Tuning a nanobody against a HEAT repeat protein

The starting design was a nanobody that laid its three CDR loops and part of its framework against helices and an adjoining loop of a HEAT repeat domain-containing protein from Nocardiopsis.

Target: MFEMFGRPQRADLIVLRDIDPALEALREALNDADPEERPGLRRALAILEEAAGAEDPRLRWTRQVLADAGIDPREKEGHAVKAVRQALPGLTLKQAVDLVKQAQEER

Starting nanobody: QVQLQESGGGLVQPGGSLRLSCAASGSIFDGDTVGWYRQAPGKQREPVAISIDADDTDYAEPVKGRFTISRDNAQNKVYLQMNSLKPEDTAVYYCWLRDSRIKERSWGQGTQVTVSS

Computed backbone of the complex, before any changes:
Amino acid sequence: MFEMFGRPQRADLIVLRDIDPALEALREALNDADPEERPGLRRALAILEEAAGAEDPRLRWTRQVLADAGIDPREKEGHAVKAVRQALPGLTLKQAVDLVKQAQEER
Amino acid sequence: QVQLQESGGGLVQPGGSLRLSCAASGSIFDGDTVGWYRQAPGKQREPVAISIDADDTDYAEPVKGRFTISRDNAQNKVYLQMNSLKPEDTAVYYCWLRDSRIKERSWGQGTQVTVSS
Repeated sequence: MFEMFGRPQRADLIVLRDIDPALEALREALNDADPEERPGLRRALAILEEAAGAEDPRLRWTRQVLADAGIDPREKEGHAVKAVRQALPGLTLKQAVDLVKQAQEER
Repeated sequence: QVQLQESGGGLVQPGGSLRLSCAASGSIFDGDTVGWYRQAPGKQREPVAISIDADDTDYAEPVKGRFTISRDNAQNKVYLQMNSLKPEDTAVYYCWLRDSRIKERSWGQGTQVTVSS
């Protein structure tokens, strides 16, 4: 019995926009649509694109991690970086610091 | 505001070592995050090492195992021991402090580290 190669030791931020596969599916449907279907599909796509642009999912995830840990990133920046890296161990120091810095801003 | 001044930079051959020091003009408190950033020519400033508190530190992946951050809050100093230096470590190194009380960042003026054969 042979071991598989080891798992990746580094991962990108996992907080994905679940809406992206739905957007791709709608674009594909629009490409194949009958003329009568296109106006409705275009409207659906516009609604979904507006919802997808409301907030950066990475920032939403970061704020949720910090809120769950009870950490104010403006007050405890180092602990915030640690908490974010513990929540997703594949994050580099730069990635975690950048996410925490964005979470320190009101927008 | 707290002022920061770095020292200890210079020219060193690959494989060499340097020890950077950062003197703060005021107190460093437990809630403050302190650390080192670097900026290579044409690149964005990036974190190198942070000291979360007396027992916790974190490092950028390229420097882990080679660099060691330490701090002396009683003397208002932060240190970076850099071993096994490589040409890609060439950058201006900045000491950095996030003051938790006023929620502002303080940066030093930087010290040049050049690793060249």

Numbering is sequential along each chain, not an antibody scheme, and residues are the binder's unless labelled as the target's. Pro47, Ile50 and Ile52 supplied hydrophobic packing. Acidic side chains met target Lys82 and Arg85, while CDR3 gathered around target Glu77. Every structure and binding verdict here came from computation, not experiment.

The first variant combined Ile52→Phe, Asp56→Glu and Tyr59→Ile in CDR2. Ile52 had rested on target Gly78, His79 and Lys82, Asp56 had paired with that lysine, and Tyr59 had grazed target Arg85 and Leu93. Predicted binding was comparable to the start. Phe52 and Glu56 kept the old partners, plausibly because their chemistry was similar, and the Ile59 backbone hydrogen-bonded to target Arg85.

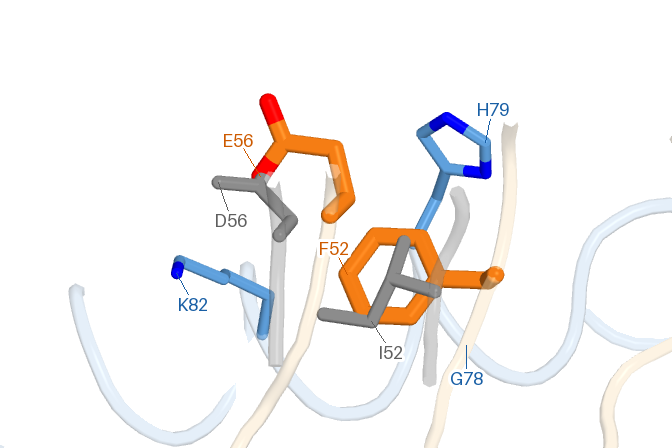
Ile52→Phe and Asp56→Glu beside target Gly78, His79 and Lys82, with old side chains gray, new ones orange and target residues blue. In every panel, a dashed line is a polar contact in that particular model; only those that persist from model to model count as bonds in the text.

Arg98→Gln replaced a CDR3 residue that formed a salt bridge with target Glu77. The nanobody was expected to bind no differently. Glutamine hydrogen-bonded to the backbone of target Arg74 and Glu77, perhaps offsetting the lost charge pair.

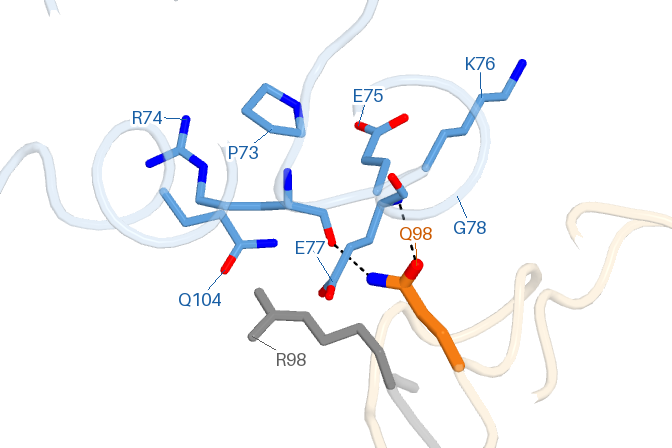
Arg98→Gln near target Arg74 and Glu77.

Trp96→Tyr changed the CDR3 ring lying against target Glu77. It improved predicted binding and was carried forward. Tyrosine kept the packing and added a hydrogen bond to that glutamate, a likely source of the gain.

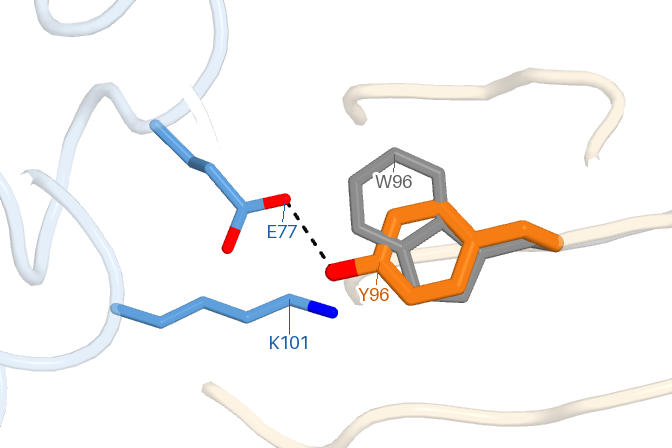
Trp96→Tyr beside target Glu77 and Lys101.

Tyr96→Lys then offered target Glu77 a positive charge in place of the ring. Against the best design so far, this was predicted to be a poorer binder. A salt bridge formed, but apparently could not replace tyrosine's combination of packing and hydrogen bonding.

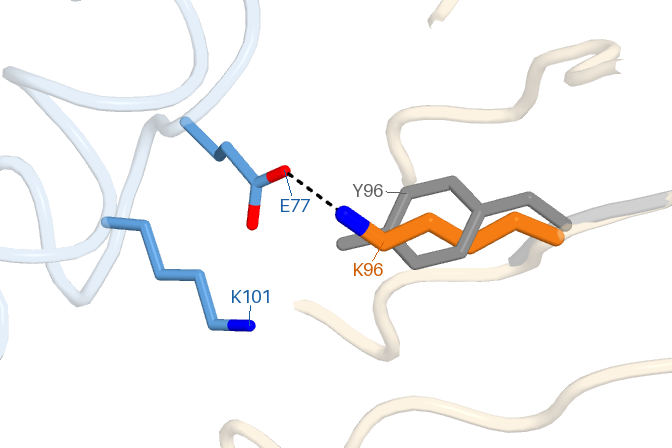
Tyr96→Lys beside target Glu77 and Lys101.

Asp32→Glu lengthened a CDR1 side chain with no lasting target contact. Modelled binding was comparable. Glutamate found no steady partner either.

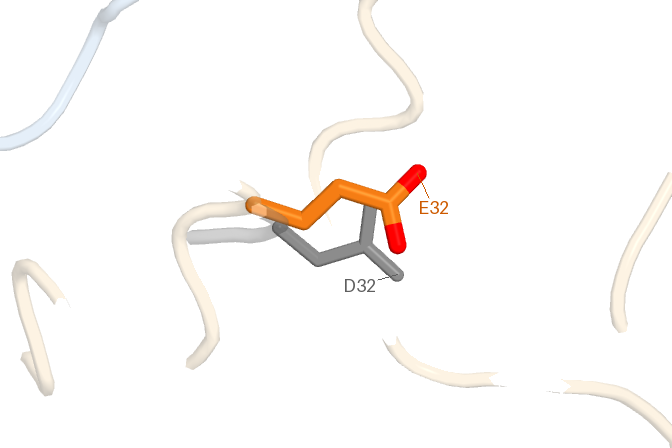
Asp32→Glu, with no target residue close enough to draw.

Tyr59→Ile came alone next, at a position whose backbone now hydrogen-bonded to target Arg85. The variant was predicted to roughly match the best design so far. Isoleucine only brushed target Arg85 and Leu93, suggesting that the backbone bond mattered little.

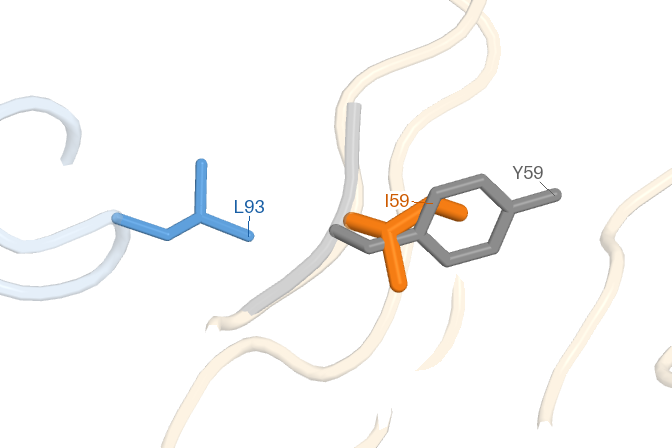
Tyr59→Ile near target Leu93.

Thr33→Leu, Ile52→Phe and Lys103→Arg altered all three CDRs. Thr33 had sat against target Gly78 and hydrogen-bonded to its backbone, Ile52 had packed alongside, and Lys103 had touched target Arg74 and paired with target Glu75. The nanobody was expected to bind far worse, and could not be placed reliably. Leucine lacks threonine's hydroxyl, making it a suspect, but its effect was not isolated.

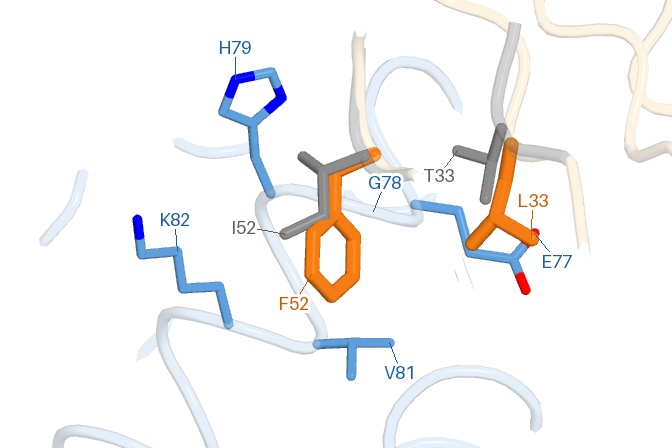
Thr33→Leu and Ile52→Phe around target Gly78, His79 and Lys82.

Arg98→Lys changed a residue that by now paired with target Glu77 and hydrogen-bonded to target Gln104 and the backbone of target Arg74. It improved computed binding and was kept. Lysine retained the glutamate and glutamine contacts but let go of the arginine, so the contacts did not explain the gain.

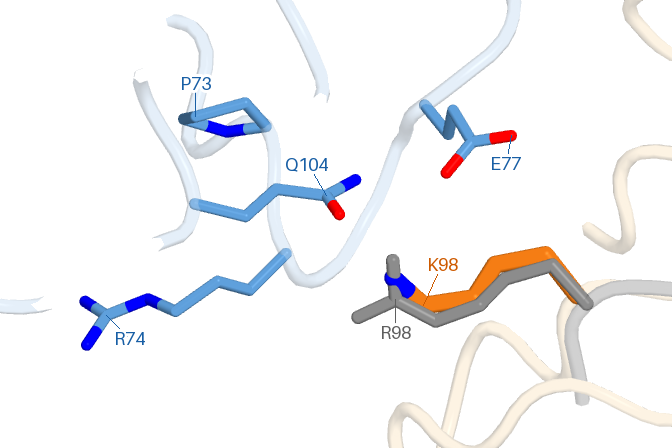
Arg98→Lys among target Arg74, Glu77 and Gln104.

Ile52→Val, Tyr59→Glu and Ser100→Gly came together. Ile52 had spanned target Gly78, His79 and Lys82, whereas Tyr59 and CDR3's Ser100 had only skimmed the surface. The prediction was a poorer binder than the best design so far. The shorter valine no longer reached target Lys82, and Lys98 lost its bond to target Gln104, though no single mutation could be blamed.

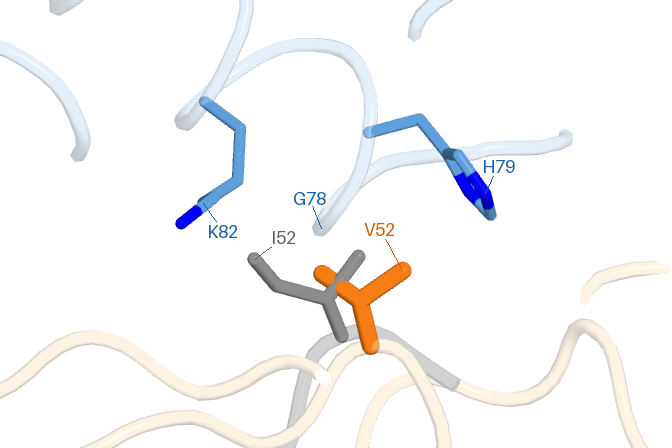
Ile52→Val beside target Gly78, His79 and Lys82.

Asp32→Glu, still at a position without a steady partner, was tried on the Lys98 design. This time binding was predicted to be poorer. Glu32 stayed unengaged, but Tyr37 lost a hydrogen bond to target Lys101 and Tyr96 its packing against target Glu77. Any effect seemed indirect and dependent on the surrounding sequence.

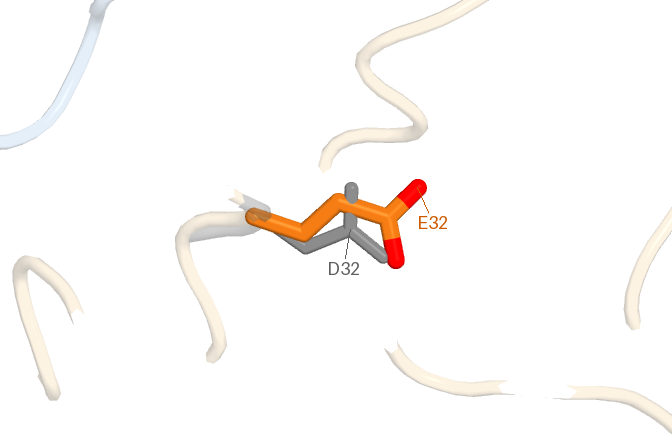
Asp32→Glu with the old binder laid onto the new pose and no target residue close enough to draw.

Thr33→Asp put a charge on the CDR1 residue nestled against target Gly78. The result was a weaker predicted binder. Aspartate kept the hydrogen bond to the target backbone but lost the packing, as did Ile50 against target Val81 and Tyr96 against target Glu77. A carboxylate may have fitted poorly so near that glutamate.

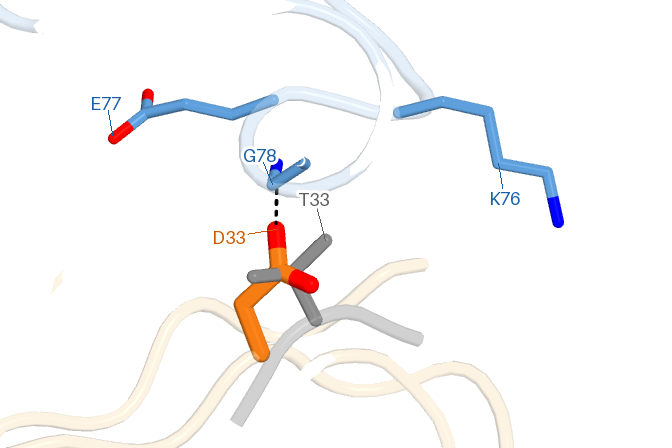
Thr33→Asp beside target Lys76, Glu77 and Gly78.

Ile50→Thr altered the CDR2 residue resting on target Val81. The nanobody was expected to bind far worse. No dependable binding arrangement emerged, suggesting that a smaller, polar side chain could not sustain this hydrophobic contact.

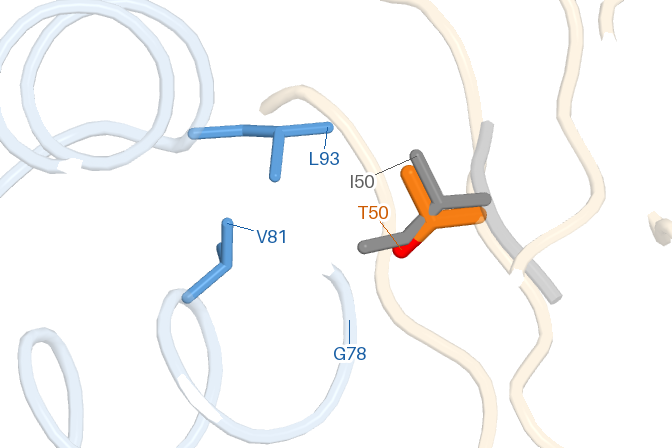
Ile50→Thr near target Gly78, Val81 and Leu93.

Tyr59→Val removed the ring that grazed target Arg85 and Leu93. It had no appreciable effect on predicted binding. Valine touched them just as lightly, consistent with a peripheral position.

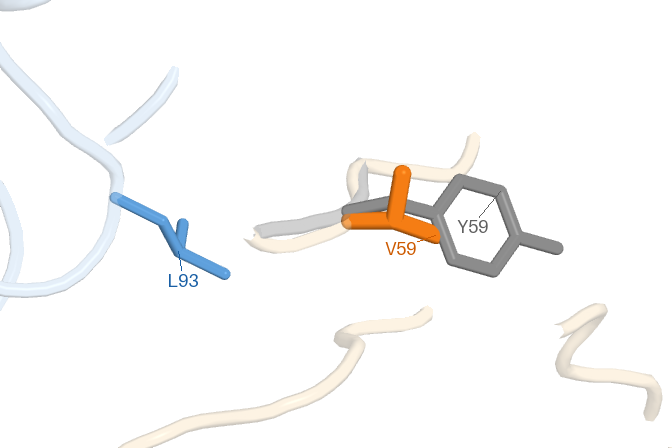
Tyr59→Val near target Leu93.

Ile52→Pro changed the residue covering target Gly78, His79 and Lys82. It was predicted to leave the binder about level with the best design so far. Proline reached the same partners, so its compact nonpolar ring apparently sufficed.

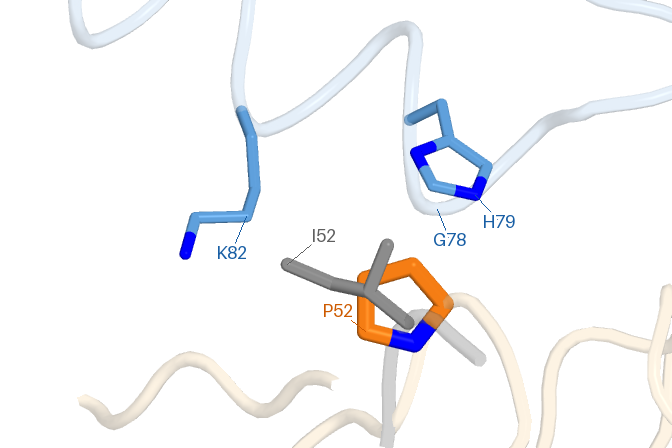
Ile52→Pro beside target Gly78, His79 and Lys82.

Asp58→Lys reversed the charge of a CDR2 residue that paired with target Arg85 and leaned on target Leu93. Computed binding was far poorer. The binder had no convincing placement, probably because attraction to the arginine had become repulsion.

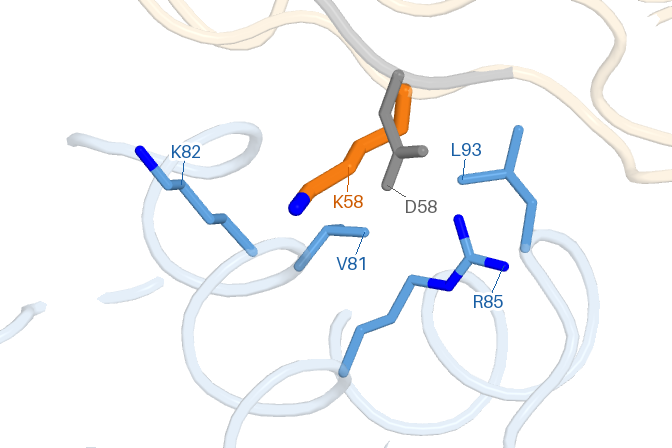
Asp58→Lys, laid onto the earlier design's pose, near target Lys82, Arg85 and Leu93.

Ile52→Leu, Asp58→Phe and Tyr96→Asp changed residues touching target His79, Arg85 and Glu77, respectively. This was a far weaker predicted binder, with no trustworthy pose. Removing the arginine's acidic partner and placing an acid near the glutamate could each have contributed.

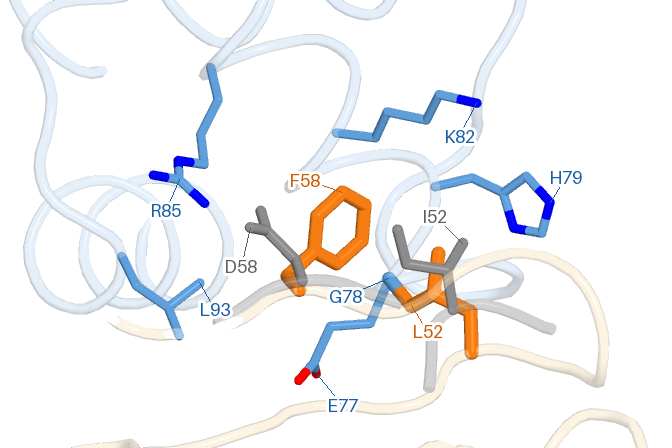
Ile52→Leu and Asp58→Phe near target His79, Lys82, Arg85 and Leu93.

Asp56→Asn, Asp58→Arg and Tyr59→Asn replaced the aspartates paired with target Lys82 and Arg85, plus the lightly touching tyrosine. The nanobody was expected to bind far worse, and its position was uncertain. As with Asp58→Lys, the likely trouble was positive charge facing a positive patch, although the mutations were not separated.

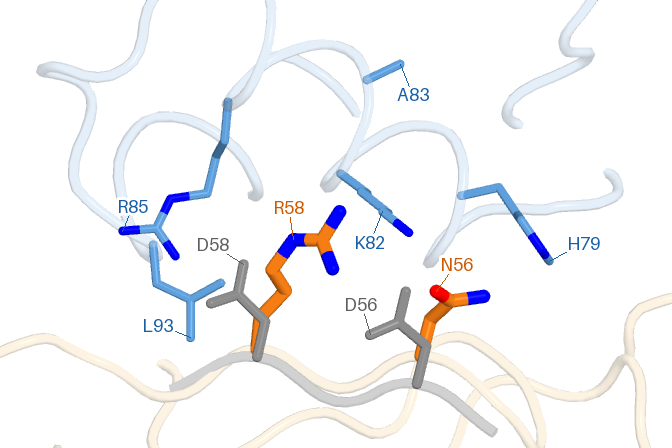
Asp56→Asn and Asp58→Arg, laid onto the earlier design's pose, near target Lys82 and Arg85.

Asp32→Glu, Lys98→Trp and Arg105→Ser followed. Asp32 had no steady partner, Lys98 had engaged target Glu77 and Gln104, and CDR3's Arg105 had hydrogen-bonded to that glutamine while lying near the positive target Lys101. Together they improved predicted binding and were carried forward.

Trp98 gave up the salt bridge but spread across target Arg74, Glu77 and Gln104, hydrogen-bonding to the arginine's backbone. Ser105 and Tyr96 hydrogen-bonded to target Lys101 in place of Tyr37, and framework Gln44 and Glu46 reached target Lys94. Glu32 remained unengaged. Broader packing and relief of charge repulsion were plausible causes, but the credit belonged to the set.

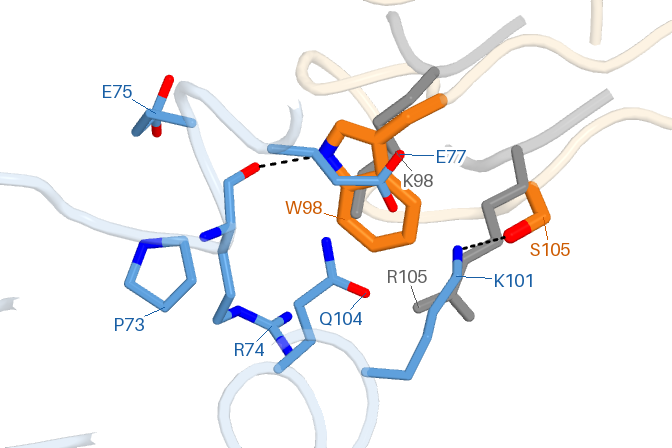
Lys98→Trp and Arg105→Ser among target Arg74, Glu77, Lys101 and Gln104.

Tyr59→Leu revisited the glancing contact with target Arg85 and Leu93. Against the best design so far, predicted binding was essentially unchanged. Leucine stayed at the margin, and the Gln44 and Glu46 contacts with target Lys94 disappeared, hinting that they were dispensable.

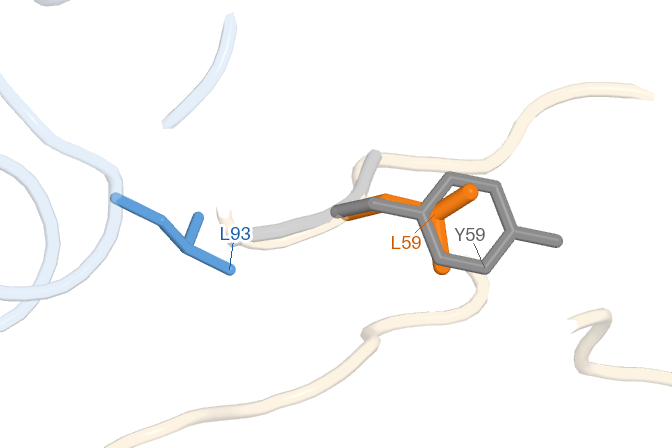
Tyr59→Leu near target Leu93.

The best design overall carried Asp32→Glu, Trp96→Tyr, Arg98→Trp and Arg105→Ser. It was predicted to bind far better than the start, with a confidently modelled interface.

Final nanobody: QVQLQESGGGLVQPGGSLRLSCAASGSIFDGETVGWYRQAPGKQREPVAISIDADDTDYAEPVKGRFTISRDNAQNKVYLQMNSLKPEDTAVYYCYLWDSRIKESSWGQGTQVTVSS

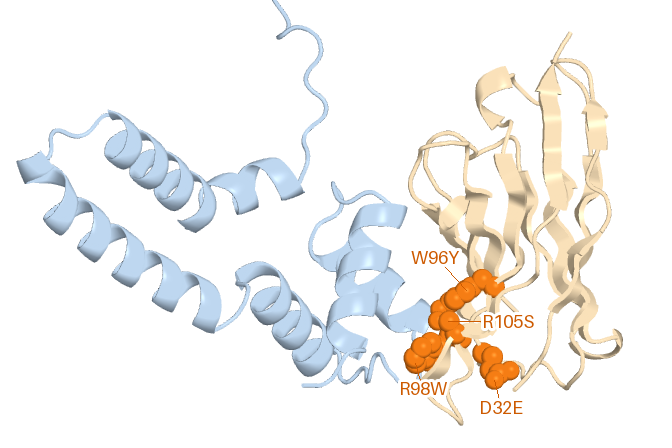
The whole final complex, with the target pale blue, the binder pale orange and side chains that differ from the start as orange spheres.

In CDR2, the predictions favored hydrophobic Ile50 against target Val81 and acidic Asp58 against target Arg85, with another acid at 56 facing target Lys82. Position 52 accepted several nonpolar shapes that spanned target Gly78, His79 and Lys82, and position 59 tolerated aliphatic replacements. In CDR1, small, neutral Thr33 suited target Gly78.

In CDR3, they favored Tyr96, which both packed against and hydrogen-bonded to target Glu77. Position 98 did not require a charge: broad Trp98 did best, in combination with Glu32 and with small, polar Ser105 beside target Lys101. The predictions argued against a small polar residue at 50, a positive charge at 58, an acid at 33, and trading the ring at 96 for a charge.